Editing an antibody Fv against a DUF2312 protein

The starting design is an antibody Fv that sits against the helices of its target, a DUF2312 domain-containing protein from Rhodobacterales. All structures and outcomes here are a model's predictions, unverified by experiment.

Target sequence: MSELSNTQKRELIYVSERIKEIAVEKARLEEIRDTLDAGTKDLTESERRQRIYAVERLRRLDDERVEALALRRSYLDDA

Starting design: VH: QVQLVQSGAEVKKPGASVKLSCKASGYKFKFFYLHWVRQAPGQSLEWLGWINPNSGETQYSQKFQDRVTITRDTSARTSYMELSSLRSGDTAVYFCARGSKFGKPGILDYWGKGTLVTVSS VL: DIQMTQSPDSLAVSLGERATINCKSSQSLLYFASTTNYLAWYQQKPGQPPKVLIYWASKRDSGVPDRFSASGSGTDFTLTISSLQAADVAVYYCHQTLQSPLTFGQGTKVEIK

Predicted complex (target, then binder):
């Protein structure tokens, strides 16, 4: 079983930071969606598009997180 | 060591096609996009497109959409870029580069050495 | 398409002095769901591929000397070399990664005066 190279160690750090960054982006998009949903008046067209984007981006962030965790696990299993 | 090894220089006539290769090693191939970027002599860098090597999904620059095709062979850890209907303005060094697909698309952290394609009569 | 314009096109700086390169985008590079500007800086020496120096407008890539720094937000970005060394003679490119096509600036050639 070989140890991780210096490059692989940096990639492990990088993907771990990405997982944290995904969480920050997700929290921000959830805040935007929830703020728009809590309003009592009709959304402007710009706000409606922003809400649609936020919902779709949240779904894609979940998929990206799964892929990032898989990559991180593959480096840890190699170690 | 992350390495991107590109195929050798090509000389082509106008109207022909060229297919270049980029063999990756030293990293988990399916987890990183491969981008193709060209540089004409004395000019800036020009992005052509990317491929997700896991799914085969691509995105191309609209300028090249009609003429560029990016593919991959997962078992060979190799990406290919084909450019058709060549003209003299396509003379350039063609690079492949590794990019992240996690939150920062298009940060090109490892580059091949490039392949010179010369288009002349 | 987001156009990227660098200034100056070329720059001559004495060894040990500060070099400053500007980059302007035709649209904001600030991603609305975060505080991240999707801009990178690359160094390219003759006969070599580009090498990434800075990503997200201000973060140095691993192994990049701390004399390289960058700042900016929205449409206006700056790369600074605080004390120019001979090894820093190169062409520098800014690059936006917010939306397709992923466009580069025209480059700034840095030379020793």

Numbering runs sequentially along each chain. Binder residues carry a VH or VL label, and unlabelled residues belong to the target.

VH K28, VH F31 and VH F32 gather around L71, while VH F102 lies against R18, E67, A68 and L71. Salt bridges join VH K28 to D78, VH R98 to E11 and VH K101 to E67. The first VL loop rests near L29 and Y53. Each design is compared with the parent sequence, the best one so far.

1. What do VH K28P and VH F102V do together? Prediction: This design is more likely to bind, by the model, and becomes the parent sequence. Proline keeps contact with Y75 but gives up L71, S74 and the D78 salt bridge. The smaller valine still meets R18, E67 and A68, though not L71. These losses do not explain the gain.

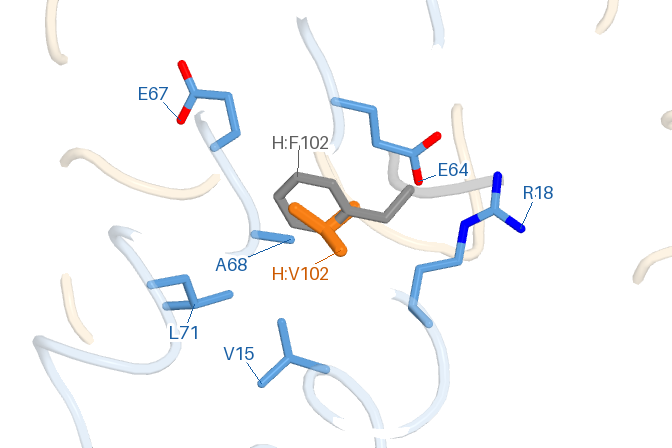
VH F102V beside V15, R18, E64, E67, A68 and L71, with the old side chain gray, the new one orange and target residues blue. The close-ups each come from a single predicted structure, whose polar contacts are dashed; the text counts only contacts that most of the models share.

2. How does VH F32L fare? Prediction: It is predicted to impair binding severely. The phenylalanine lies against L71, and with leucine the model cannot place the Fv reliably. The ring may supply a shape that hydrophobicity alone cannot replace.

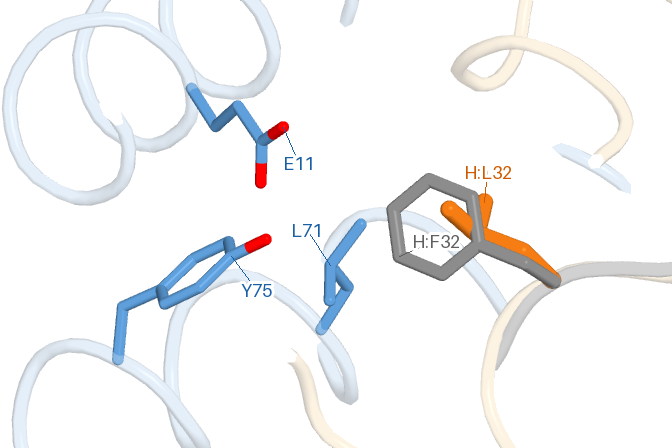
VH F32L laid onto the parent's pose, near E11, L71 and Y75.

3. What about VH F31L with VL S34K? Prediction: The design is far less likely to bind, by the model. In the parent, VH F31 covers A70, L71 and S74, and VL S34 grazes R28. No dependable pose emerges afterward. Lost ring packing or a positive charge near R28 could be responsible.

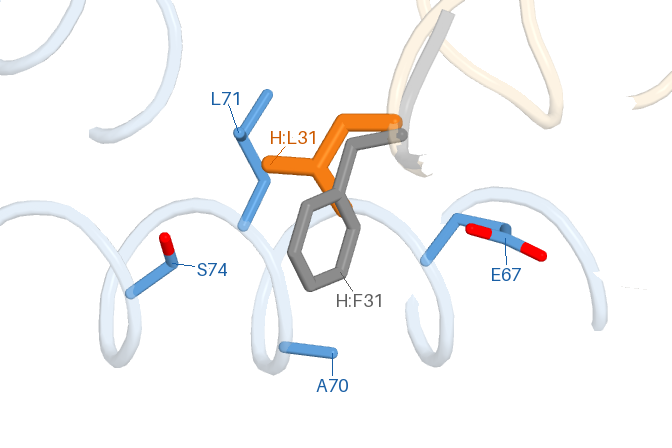
VH F31L laid onto the parent's pose, near E67, A70, L71 and S74.

4. What follows from VH K101H and VL A33D? Prediction: The pair is predicted to impair binding greatly, and the binding position becomes uncertain. Mostly neutral histidine is a poor substitute in the salt bridge to E67, and aspartate puts a charge where alanine touched hydrophobic L29. Either could be costly.

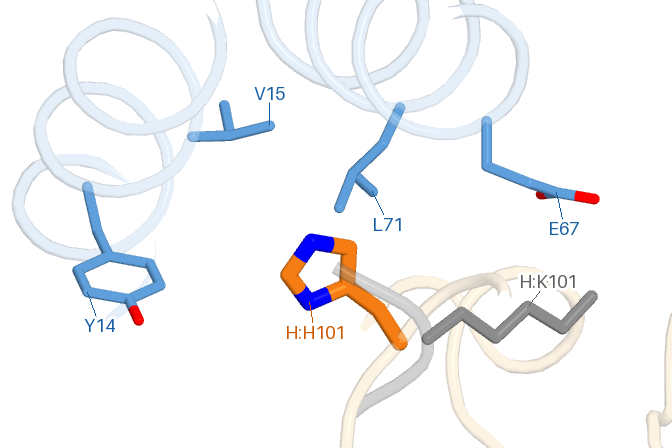
VH K101H laid onto the parent's pose, near Y14, V15, E67 and L71.

5. How do VH R98L and VL F32N compare with the parent? Prediction: By the model, this design is much less likely to bind, and it has no reliable placement. Leucine cannot keep arginine's salt bridge to E11, and asparagine lacks the ring that rested on Q50 and Y53. Their effects cannot be separated.

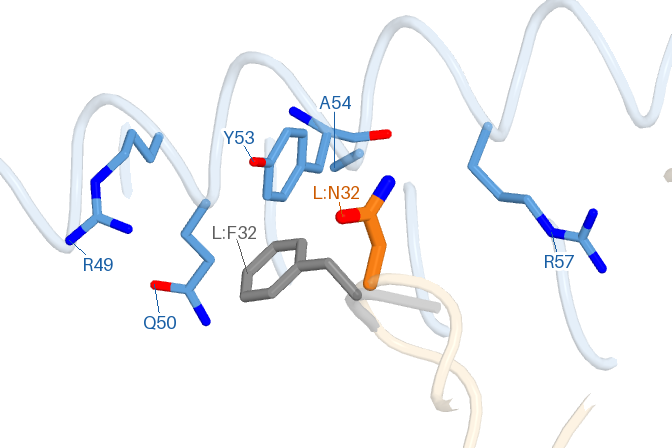
VL F32N laid onto the parent's pose, near Q50, Y53 and R57.

6. What happens with VH K104R and VL Y31D? Prediction: They are predicted to improve binding, and both enter the parent sequence. Arginine stays against Y14, although the backbone hydrogen bond there is lost. Aspartate replaces tyrosine's packing against R57 with a salt bridge. That charge pairing is a plausible cause, but either edit could contribute.

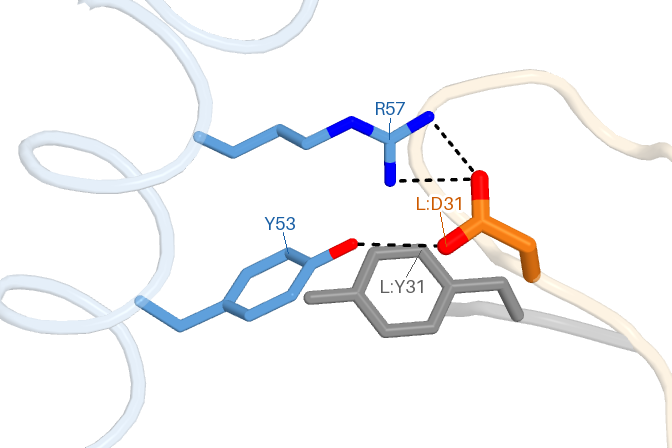
VL Y31D beside Y53 and R57, with the old binder laid onto the new pose.

7. What does VH V102F do alone? Prediction: The design is far less likely to bind, by the model. Phenylalanine touches E64, E67, A68 and L71, just as valine does, so contacts do not explain the drop. A compact side chain may fit these helices better, which suggests that valine drove the gain in design 1.

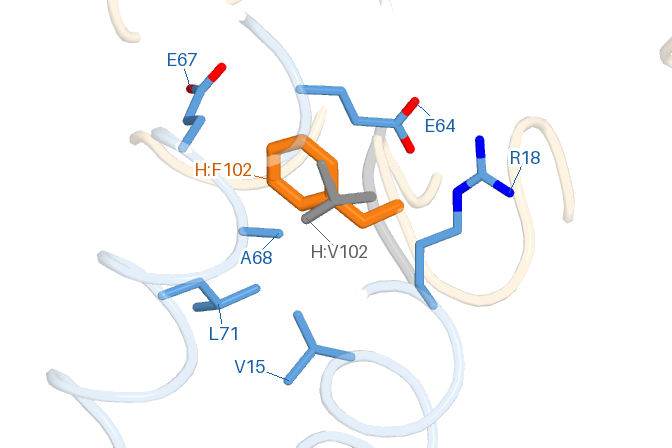
VH V102F among V15, R18, E64, E67, A68 and L71.

8. What does VH P28K do alone? Prediction: It is predicted to improve binding, and the parent sequence takes it up. Proline reached only Y75, whereas lysine also lies along L71 and S74, hydrogen-bonds to S74 and pairs with D78. Its long chain and charged tip seem to suit this patch. Elsewhere, VH Y110 gains a hydrogen bond to T7, and VH F32 shifts from L71 to E11.

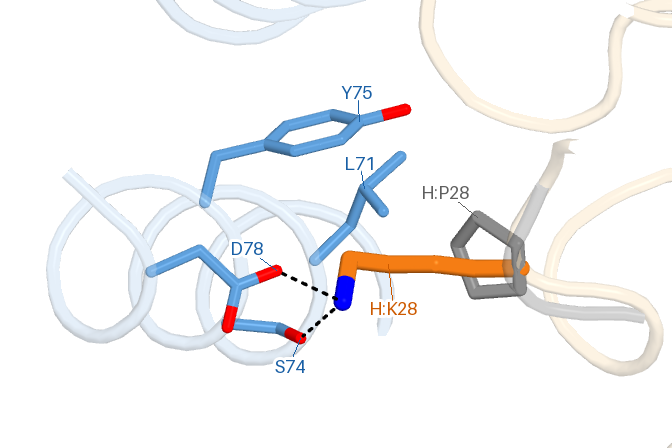
VH P28K beside L71, S74, Y75 and D78.

9. How do VH K28R and VH F31L fare? Prediction: Together they are predicted to impair binding sharply. Arginine keeps the links to S74 and D78 but loses L71 and Y75, while leucine keeps L71 but loses A70. Thinner packing along this helix may be the cause, since the salt bridge survives.

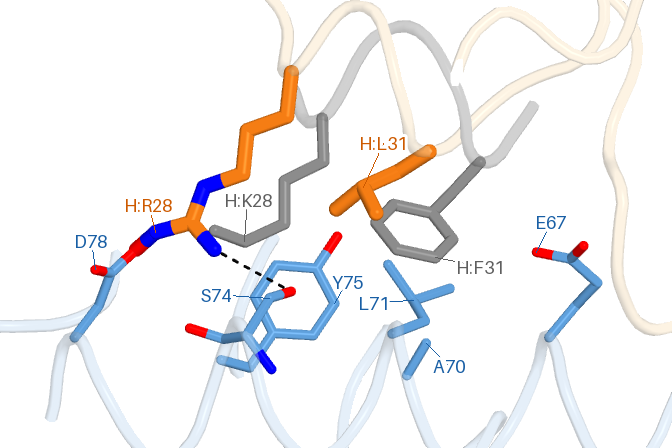
VH K28R and VH F31L beside A70, L71, S74, Y75 and D78.

10. What about VH N54Y with VL T35W? Prediction: This design is less likely to bind, by the model. Tyrosine forfeits asparagine's hydrogen bond to E67, while tryptophan settles against R28, which threonine only grazed. Contacts with T7 and Y53 are lost elsewhere, so the added bulk may disturb the wider fit.

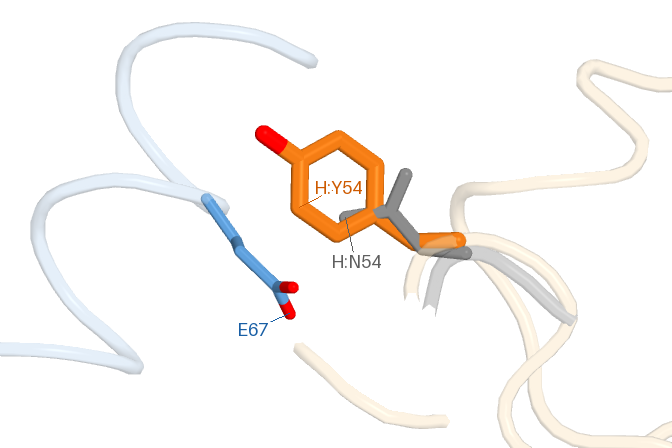
VH N54Y beside E67.

11. What comes of VH F32N and VL S34R? Prediction: They are predicted to impair binding greatly. Asparagine finds no lasting contact where phenylalanine met E11. Arginine gives up serine's contact with E25 and only brushes the like-charged R28. Design 2 suggests that losing the ring could be damaging by itself.

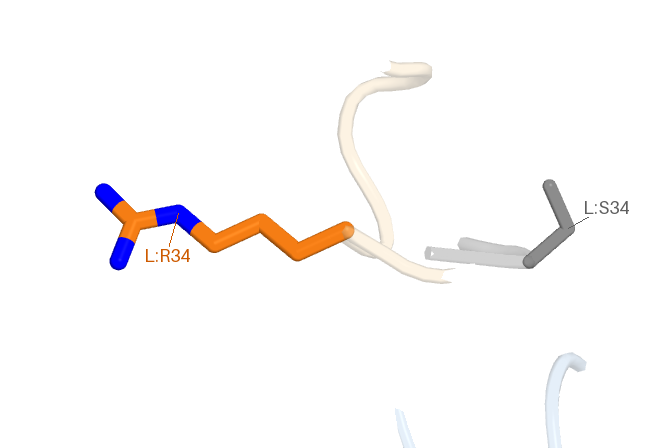
VL S34R, with the old binder laid onto the new pose and no target residue close enough to draw.

12. What happens with VH V102F and VH Y110W? Prediction: The design is much less likely to bind, by the model. Phenylalanine adds V15, R18 and L71 to valine's contacts, while tryptophan loses tyrosine's hydrogen bond and close contact with T7. Given design 7, the phenylalanine may be a liability despite its wider reach.

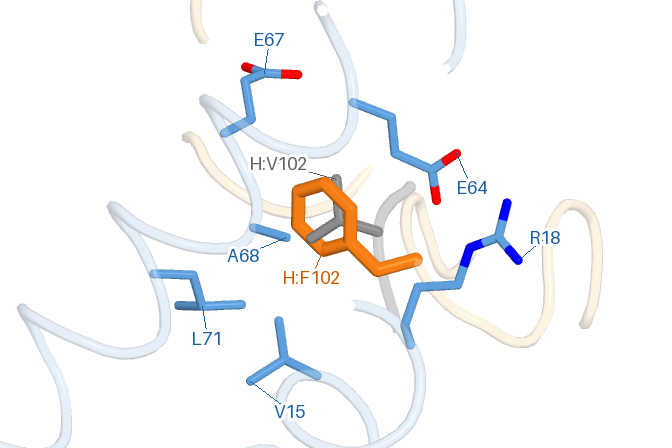
VH V102F among V15, R18, E64, E67, A68 and L71.

13. How does VH V102F fare with VH R104K? Prediction: This pair is predicted to impair binding severely. Phenylalanine adds V15, L71 and a backbone hydrogen bond to Y14. Lysine leaves arginine's place against Y14 and ends up near positive R57. Repulsion may add to the cost of replacing valine.

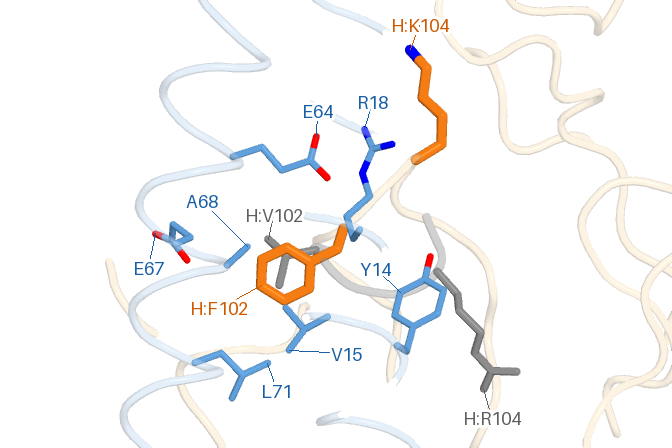
VH V102F and VH R104K near Y14, V15, E64, E67, A68 and L71.

14. What does VL F32L change? Prediction: The design is about as likely to bind, by the model, and the parent sequence stays. Phenylalanine contacts I32 and Y53 and makes a backbone hydrogen bond to R28, whereas leucine only skims R28 and Y53. These contacts appear dispensable in this setting.

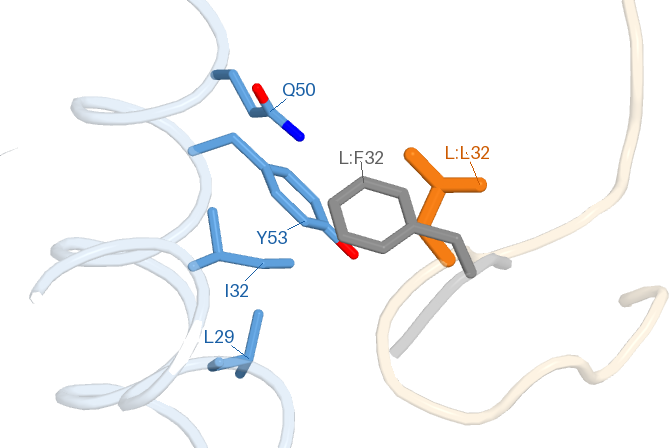
VL F32L near L29, I32, Q50 and Y53.

15. What does VL D31L change? Prediction: It is predicted to impair binding. Aspartate hydrogen-bonds to Y53 and forms a salt bridge with R57, while leucine can do neither and hardly reaches them. This single edit supports a role for the acidic side chain.

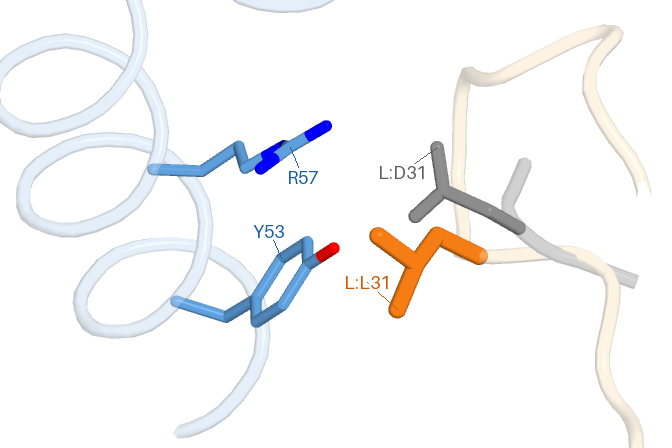
VL D31L beside Y53 and R57.

16. What do VH N54D and VL A33L do together? Prediction: By the model, the design is far less likely to bind. Aspartate replaces a hydrogen bond to E67 with a nearby like charge. Leucine keeps alanine's contacts with R28 and L29 and adds Y53, but its neighbours lose I32 and E25. Repulsion is a likely cause, though crowding in the VL loop may contribute.

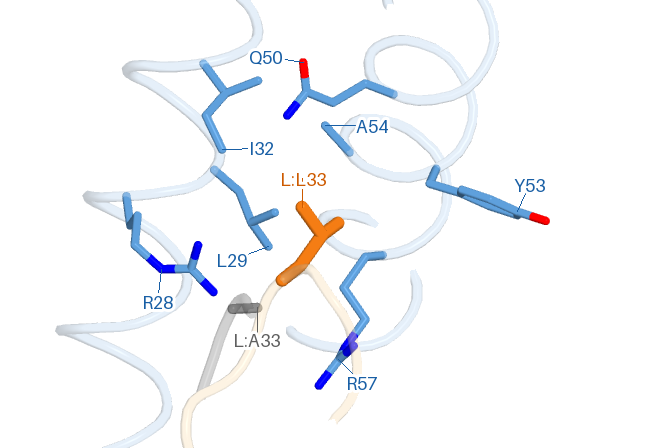
VL A33L near R28, L29, I32 and Y53.

The best overall is design 8, which differs from the start by VH F102V, VH K104R and VL Y31D. It is far more likely to bind than the starting design, by the model, and its interface is predicted with moderate confidence.

Final design: VH: QVQLVQSGAEVKKPGASVKLSCKASGYKFKFFYLHWVRQAPGQSLEWLGWINPNSGETQYSQKFQDRVTITRDTSARTSYMELSSLRSGDTAVYFCARGSKVGRPGILDYWGKGTLVTVSS VL: DIQMTQSPDSLAVSLGERATINCKSSQSLLDFASTTNYLAWYQQKPGQPPKVLIYWASKRDSGVPDRFSASGSGTDFTLTISSLQAADVAVYYCHQTLQSPLTFGQGTKVEIK

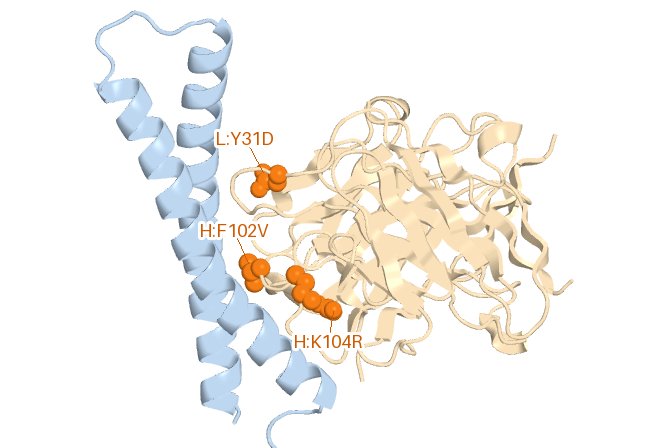
The whole final complex, with the target pale blue, the binder pale orange and side chains that differ from the start as orange spheres.

What does this target want from a binder? The predictions most clearly favor compact VH V102 against E64, E67 and A68, long, positive VH K28 reaching D78, acidic VL D31 facing Y53 and R57, and aromatic VH F32. VL F32 tolerates leucine.

With less certainty, because these residues changed only in pairs, they favor aromatic VH F31 on A70 and L71, positive VH R98 and VH K101 opposite E11 and E67, and VH R104 against Y14. The same holds for the hydrogen bonds from VH N54 to E67 and VH Y110 to T7, and for small VL A33 and VL S34. They argue against phenylalanine in place of VH V102, an acid beside E67, positive side chains near R28, and bulk added merely to touch more of the target.